A nanobody against a ChrR-like cupin domain

The target, a ChrR-like cupin domain-containing protein from Streptomycetaceae: MTDLPKGWDIAHDGELAGTEWIPWGTDGRARAKIAARADGYHVAVVEAEPGYRTDPHIHENTEFFYLIEGRVSNQGHTITAGGLFAAAVGSEHNDFVAETKVKYLSIFKL

The starting nanobody: QVQLVESGGGLVQVGGSLRLSCVVSGSDSGAIFSGWYRQAPGKRREMVADIFSGAYAFYAGSVKGRFTISRDNAKKTSYLQMNNVKPEDTGVYYCRLALWGSYWGQGTQVTVSS

Folding the sequences together gives this model.
Amino acid sequence: MTDLPKGWDIAHDGELAGTEWIPWGTDGRARAKIAARADGYHVAVVEAEPGYRTDPHIHENTEFFYLIEGRVSNQGHTITAGGLFAAAVGSEHNDFVAETKVKYLSIFKL
Amino acid sequence: QVQLVESGGGLVQVGGSLRLSCVVSGSDSGAIFSGWYRQAPGKRREMVADIFSGAYAFYAGSVKGRFTISRDNAKKTSYLQMNNVKPEDTGVYYCRLALWGSYWGQGTQVTVSS
């Protein structure tokens, strides 16, 4: 039993650094760490190479995104570091491209 | 094409145990998420347990300490060990693979009786 408060998951920087990278996407251009989880939500730290694209999908649950480094084109809008989005249930996500090397948070529920 | 086949459901007495299996056939397209979900009559489908490839398992509060999810990558099989079952565990259990793709099994019935 960890000593975390009930219902909390915490990823300290040292633990996050030791967390295993897993492949992300289908083209070999991205990798991620699952940093924290609560109520079926996952907080993933994603690193991706230029040209990385996500597969088209419809959001079954709200997705939040925060760009830490780099630039993406998302749904016709350019997002640079410090930028973010929220995509509501039922919305379509069909045009996401890393224009540079990027690092971002993706917060999603499956 | 990817197909998921659940097995191991059936009738179990309160306090008993069952082990559910989910065998993946076909090319899994690099899926890294395995999950078990359940649906009781008149209720929404809910997450029971999930695991990312090689990562920590996560459980719904109602099953934590009683259920264990595991994977055997060589057999392409996910398991849900259900111990100390309760009447509220009755429902249809579905396995899921995702990221990348999203695939569901057909479901296997678990009925908990006294």

The site combined target strand residues I34, R37, H42, Y52, H57 and F108 with loop residues E20, I22 through T26, T54, D55, E60 and L110. Nanobody residues are numbered sequentially along the chain, not by an antibody scheme. All structures and outcomes here are computational predictions, plausible estimates rather than measured results.

At the start, the nanobody's CDR1 set I32 against target W24 and F33 against target L110. In CDR2, F52 lay among target I22, I34, R37 and H42, while D50, Y56 and F58 gathered around target R37, with D50 forming a salt bridge. In CDR3, R96 paired with target E60, and L99 and W100 flanked target W24. This design was the first baseline, and each step changed the baseline then in force.

The first step combined I32F, F33W, G54Q and F58D, and it ranked lower. The variant could not be placed reliably on the target. It enlarged the side chains facing target W24 and L110 and replaced the ring against target R37 with a carboxylate. An acid can pair with arginine, but D50 already did so. No single change could be blamed.

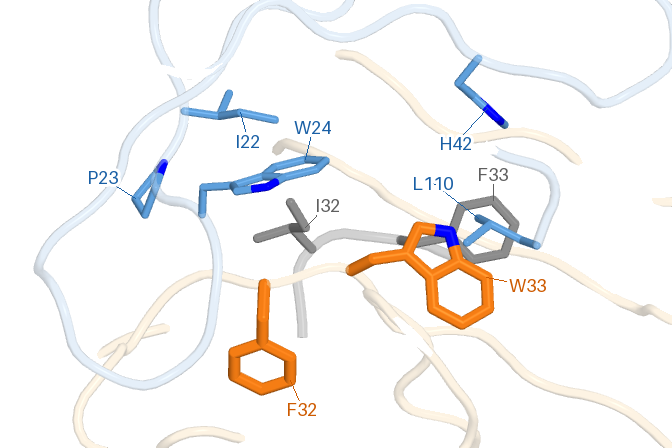
I32F and F33W near target W24, H42 and L110, with old side chains in gray, new ones in orange and target residues in blue. Only one of the repeated predictions is pictured each time, with dashes for its possible hydrogen bonds; the text counts only contacts that most of the models share.

G54Q was then tried alone, and predicted binding was weaker. G54 had only grazed target E20, and no dependable complex emerged with glutamine, so contacts did not explain the loss. Glycine permits backbone angles that other residues resist, which may have mattered in this CDR2 turn.

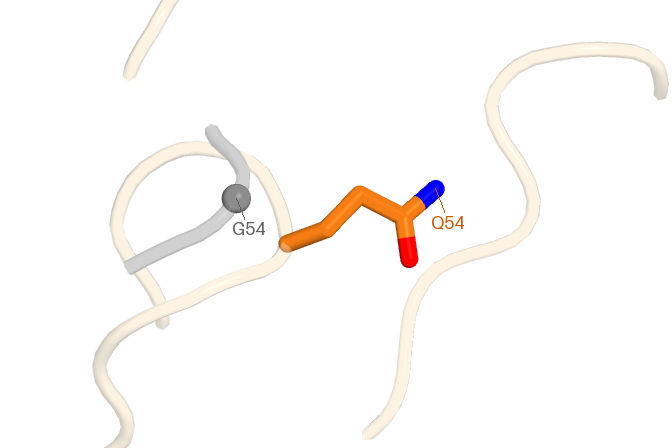
G54Q laid onto the baseline pose, with no target residue close enough to be drawn.

F52M was disfavored by the calculation. The binding mode became uncertain once the ring between target I22, I34, R37 and H42 was gone. Methionine is also hydrophobic, but it is narrow and flexible, and this patch probably needed a broad, rigid surface.

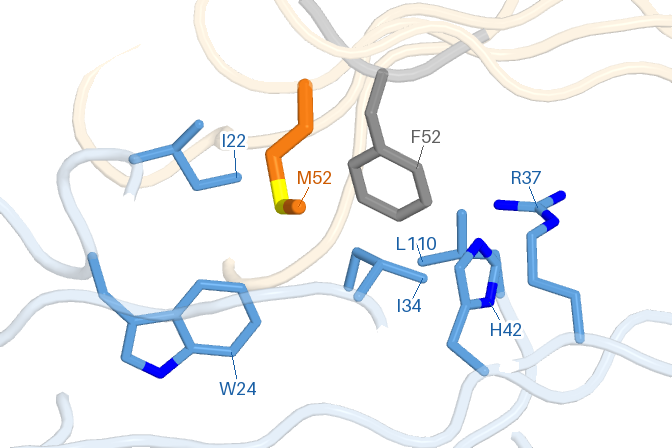
F52M among target I22, W24, I34, R37, H42 and L110.

The next step brought A57E, R96Y, A98I and W100L together and ranked far lower, with no settled pose. It removed both the charge that paired with target E60 and the indole lying along target W24, G25 and T26. It also enlarged two alanines at the fringes of target R37 and L110. Lost contacts and crowding were both possible causes.

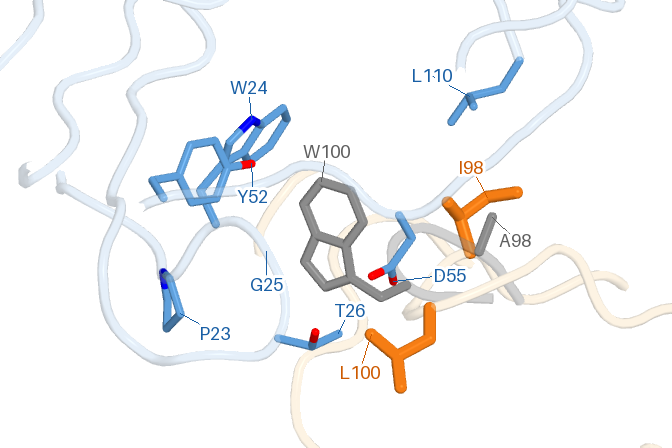
W100L and A98I laid onto the baseline pose near target W24, G25, T26 and L110.

With W100Y alone, predicted binding was much weaker. Tryptophan had covered the target loop from W24 to T26, and the tyrosine variant found no convincing position. In this baseline, the smaller ring may have covered too little of that loop.

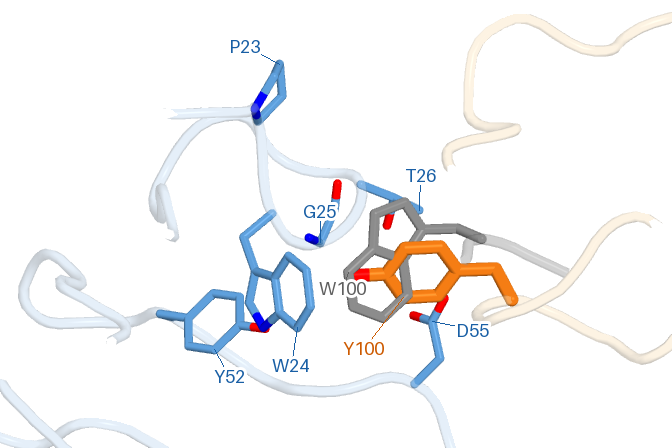
W100Y laid onto the baseline pose beside target W24, G25, T26 and Y52.

F58Y left the ranking essentially unchanged, and the baseline was kept. Both rings rested against target R37. An aromatic face suits the flat, charged end of arginine, and the added hydroxyl gained no evident partner.

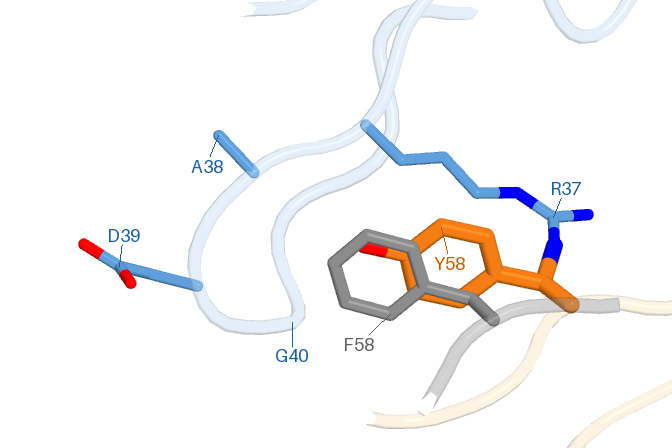
F58Y beside target R37, A38, D39 and G40.

The combination of A55G, L99F and W100Y was strongly disfavored and gave no trustworthy complex. A55 had made no consistent contact, whereas L99 had fitted among target W24, F108 and L110. Since W100Y was already costly alone, the result said little about the other two changes.

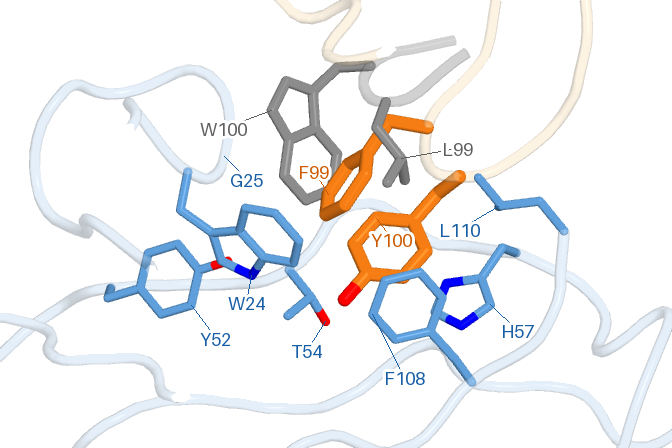
W100Y and L99F laid onto the baseline pose near target W24, H57, F108 and L110.

F33Y, F52T, G54Q and A98L together ranked much lower, and the model could not settle on a pose. Threonine removed most of the surface that F52 had offered to target I22, I34 and H42, and G54Q had already been disfavored. The effects of the two changes near target L110, at positions 33 and 98, could not be separated from these.

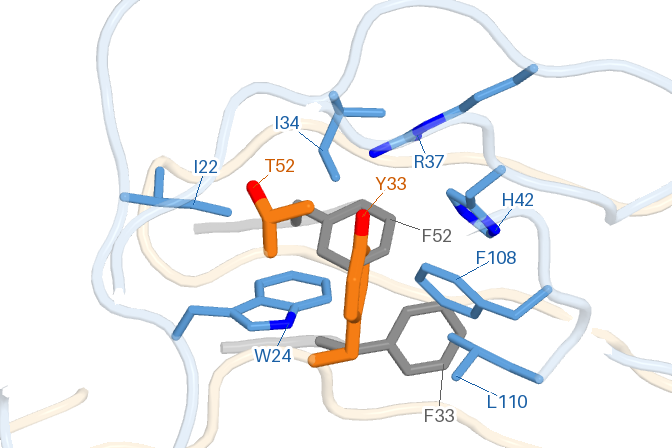
F52T and F33Y near target I22, I34, R37, H42 and L110.

I32W made predicted binding far weaker. Isoleucine had leaned on target W24, and although two indoles can stack, no reliable arrangement was found. The space beside the target loop was probably too tight for so bulky a ring.

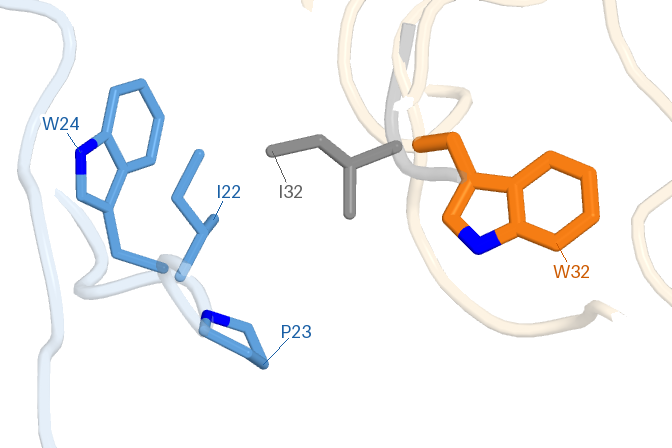
I32W laid onto the baseline pose beside target I22, P23 and W24.

A step with I32T, F33R, Y56T and F58L ranked far below the baseline, leaving the pose undefined. It took three aromatic rings out of the interface, including the one against target R37, and put a charge where F33 had met the nonpolar target L110. The combined loss of hydrophobic surface was a plausible cause.

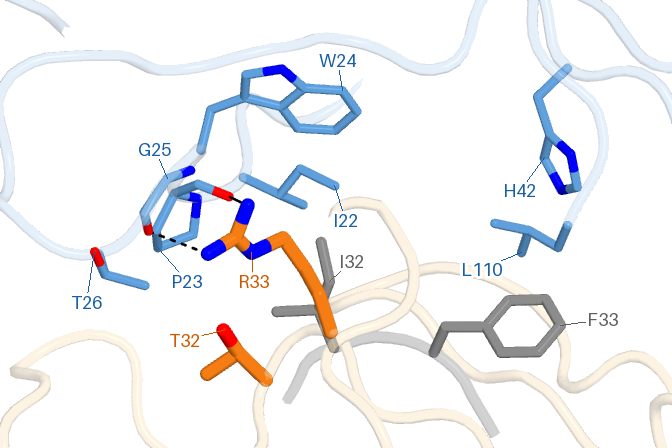
F33R and I32T near target W24, H42 and L110.

The calculation strongly disfavored R96W. Arginine had formed a salt bridge with target E60 while also lying against target L110. Tryptophan offered no charge and a much wider shape, and the variant had no credible pose. Either difference could have been responsible.

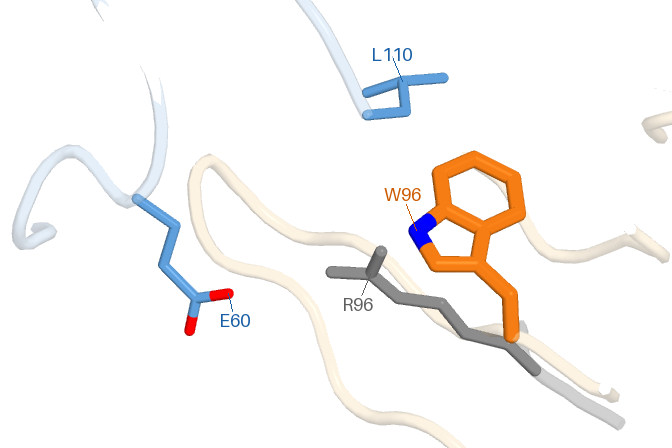
R96W beside target E60 and L110.

For F33Q, F58L, L99H and W100F together, predicted binding was much weaker, again without a secure placement. Polar groups replaced the nonpolar ones around target L110 and F108, and smaller side chains faced target R37 and W24. Burying polar groups without partners is costly, although no change was isolated here.

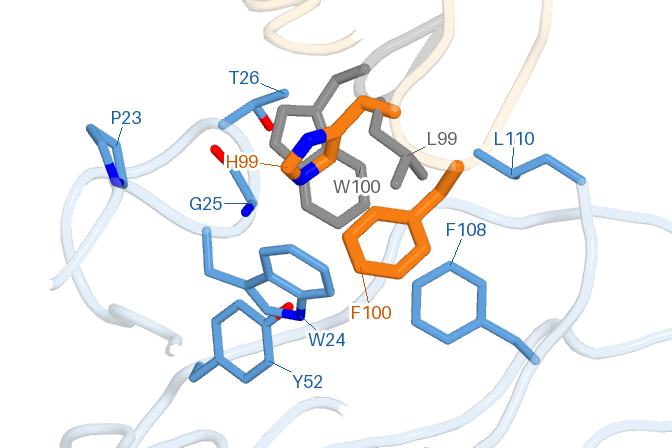
W100F and L99H laid onto the baseline pose near target W24, G25, F108 and L110.

F33Y on its own ranked higher and became the baseline. Tyrosine kept the contact with target L110, and the gains appeared elsewhere: nanobody S53 and Y56 both met target I22, and Y56 formed a hydrogen bond to the backbone of target E20. The nanobody seemed to have reseated slightly, though the contacts did not show how the hydroxyl caused this. An earlier, disfavored combination had concealed the value of this change.

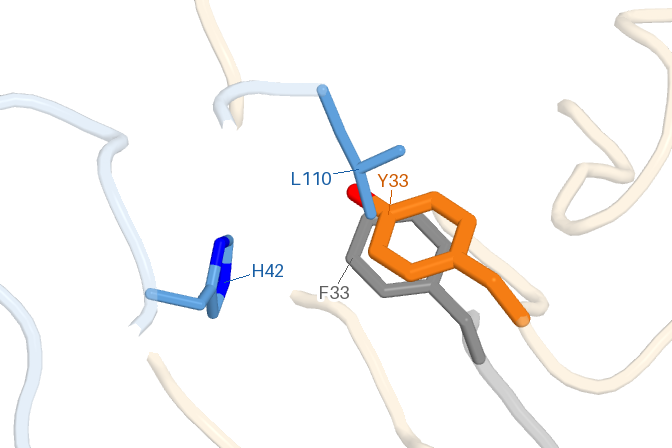
F33Y beside target H42 and L110.

F52W, Y56L, W100Y and G101T were applied next, and predicted binding was stronger. In the F33Y baseline, F52 had touched target I34, H42, F108 and L110. Tryptophan kept these and extended to target I22 and W24, consistent with the patch preferring a broad ring. L56 retained target I22 but gave up target T19, I34 and the hydrogen bond to E20. Y100 stayed against target T54, D55 and H57, which W100 had reached in that baseline, but lost target W24, G25 and the hydrogen bond to H57. T101 brushed target E60, where glycine had brushed target H57.

Elsewhere, nanobody L99 gained contact with target W24, and S53 loosened from target I22. The salt bridge from R96 to target E60 disappeared, while the backbone of S102 bonded to that glutamate, so the bridge was evidently dispensable here. W100Y, so costly before, may have been tolerated because W52 and L99 now covered target W24. All four changes were carried forward, with none individually proven.

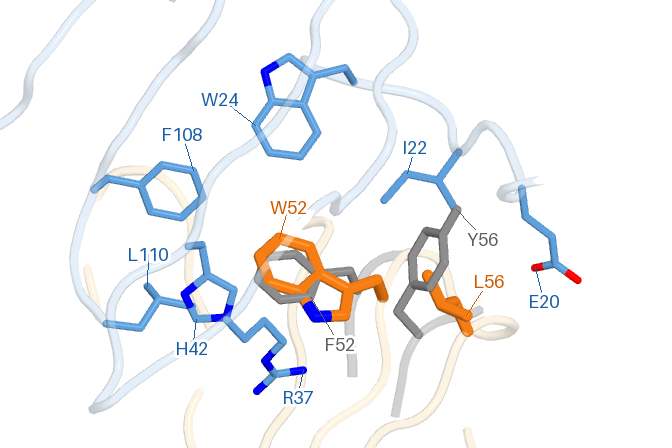
F52W and Y56L near target E20, I22, W24, H42, F108 and L110.

The set I32P, S53G, L99W and S102N ranked lower and was not kept. Proline lost the contact with target W24 and only skimmed target P23, while G53 remained marginal to the site. W99 touched target W24 but no longer F108, and N102 kept one hydrogen bond to target E60 but lost the one from its backbone. Nanobody L56 moved from target I22 to I34, and R96 bonded to the backbone of target L110. Those gains apparently did not repay the thinner contact around target W24 and F108.

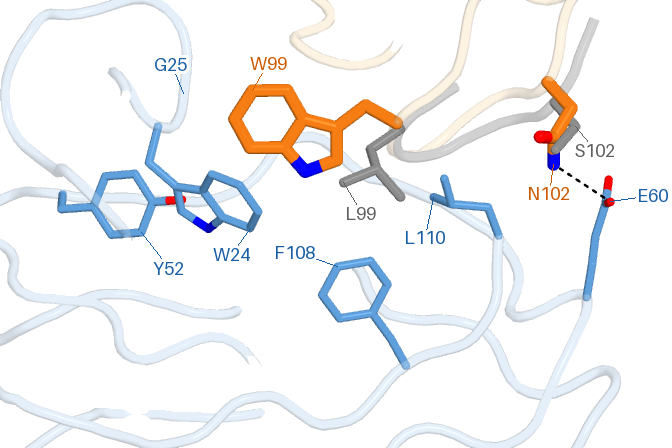
L99W and S102N near target W24, E60, F108 and L110.

I32Q, S53L and A55G were favored by the calculation, and all three were kept. Glutamine preserved the contact with target W24 and added hydrogen bonds to the backbone of target P23 and G25. Its slim chain and terminal amide suited a loop offering both an aromatic face and exposed peptide groups. L53 rested on target P23, which serine had only approached, and L56 gained contact with target E20. Position 55 still made no consistent contact. The new interactions pointed to positions 32 and 53, but their shares were unresolved.

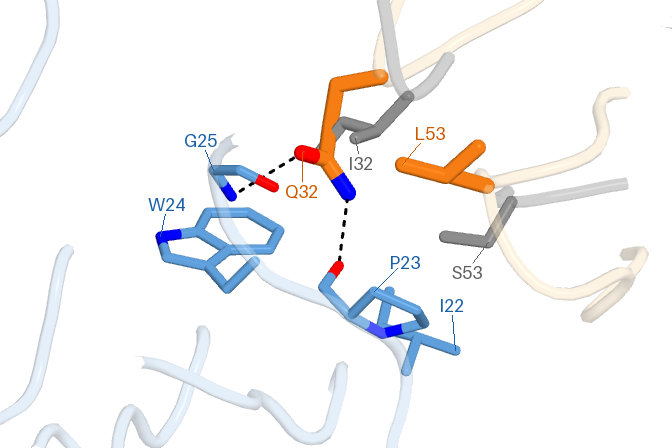
I32Q and S53L beside target I22, P23, W24 and G25.

The best design carried I32Q, F33Y, F52W, S53L, A55G, Y56L, W100Y and G101T. It ranked far above the start and had a confidently modelled interface.

Its sequence: QVQLVESGGGLVQVGGSLRLSCVVSGSDSGAQYSGWYRQAPGKRREMVADIWLGGLAFYAGSVKGRFTISRDNAKKTSYLQMNNVKPEDTGVYYCRLALYTSYWGQGTQVTVSS

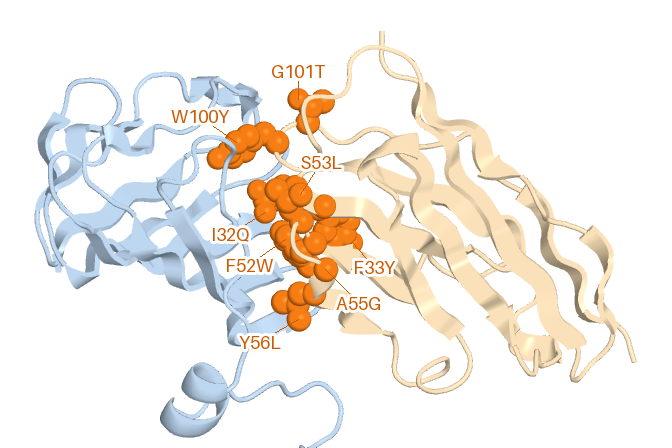
The whole final complex, with the target in pale blue, the nanobody in pale orange and side chains that differ from the start as orange spheres.

The predictions favored a binder that covered the target's largely hydrophobic patch of I22, W24, I34, H42, F108 and L110, with tryptophan at nanobody position 52, tyrosine at 33 and leucine at 99. Along the target loop from E20 to G25, they favored a slim hydrogen-bonding side chain at 32 and leucines at 53 and 56, though these arrived only in combinations. Target R37 was met by an acid at 50, which was never varied, and by either phenylalanine or tyrosine at 58. Target E60 was served by hydrogen bonds from S102, while R96 remained against target L110. Position 100 held an aromatic ring, with tyrosine accepted only alongside other changes. The predictions argued against tryptophan at 32 or 96, methionine in place of the ring at 52, glutamine at 54, and shrinking the ring at 100 without other cover for target W24.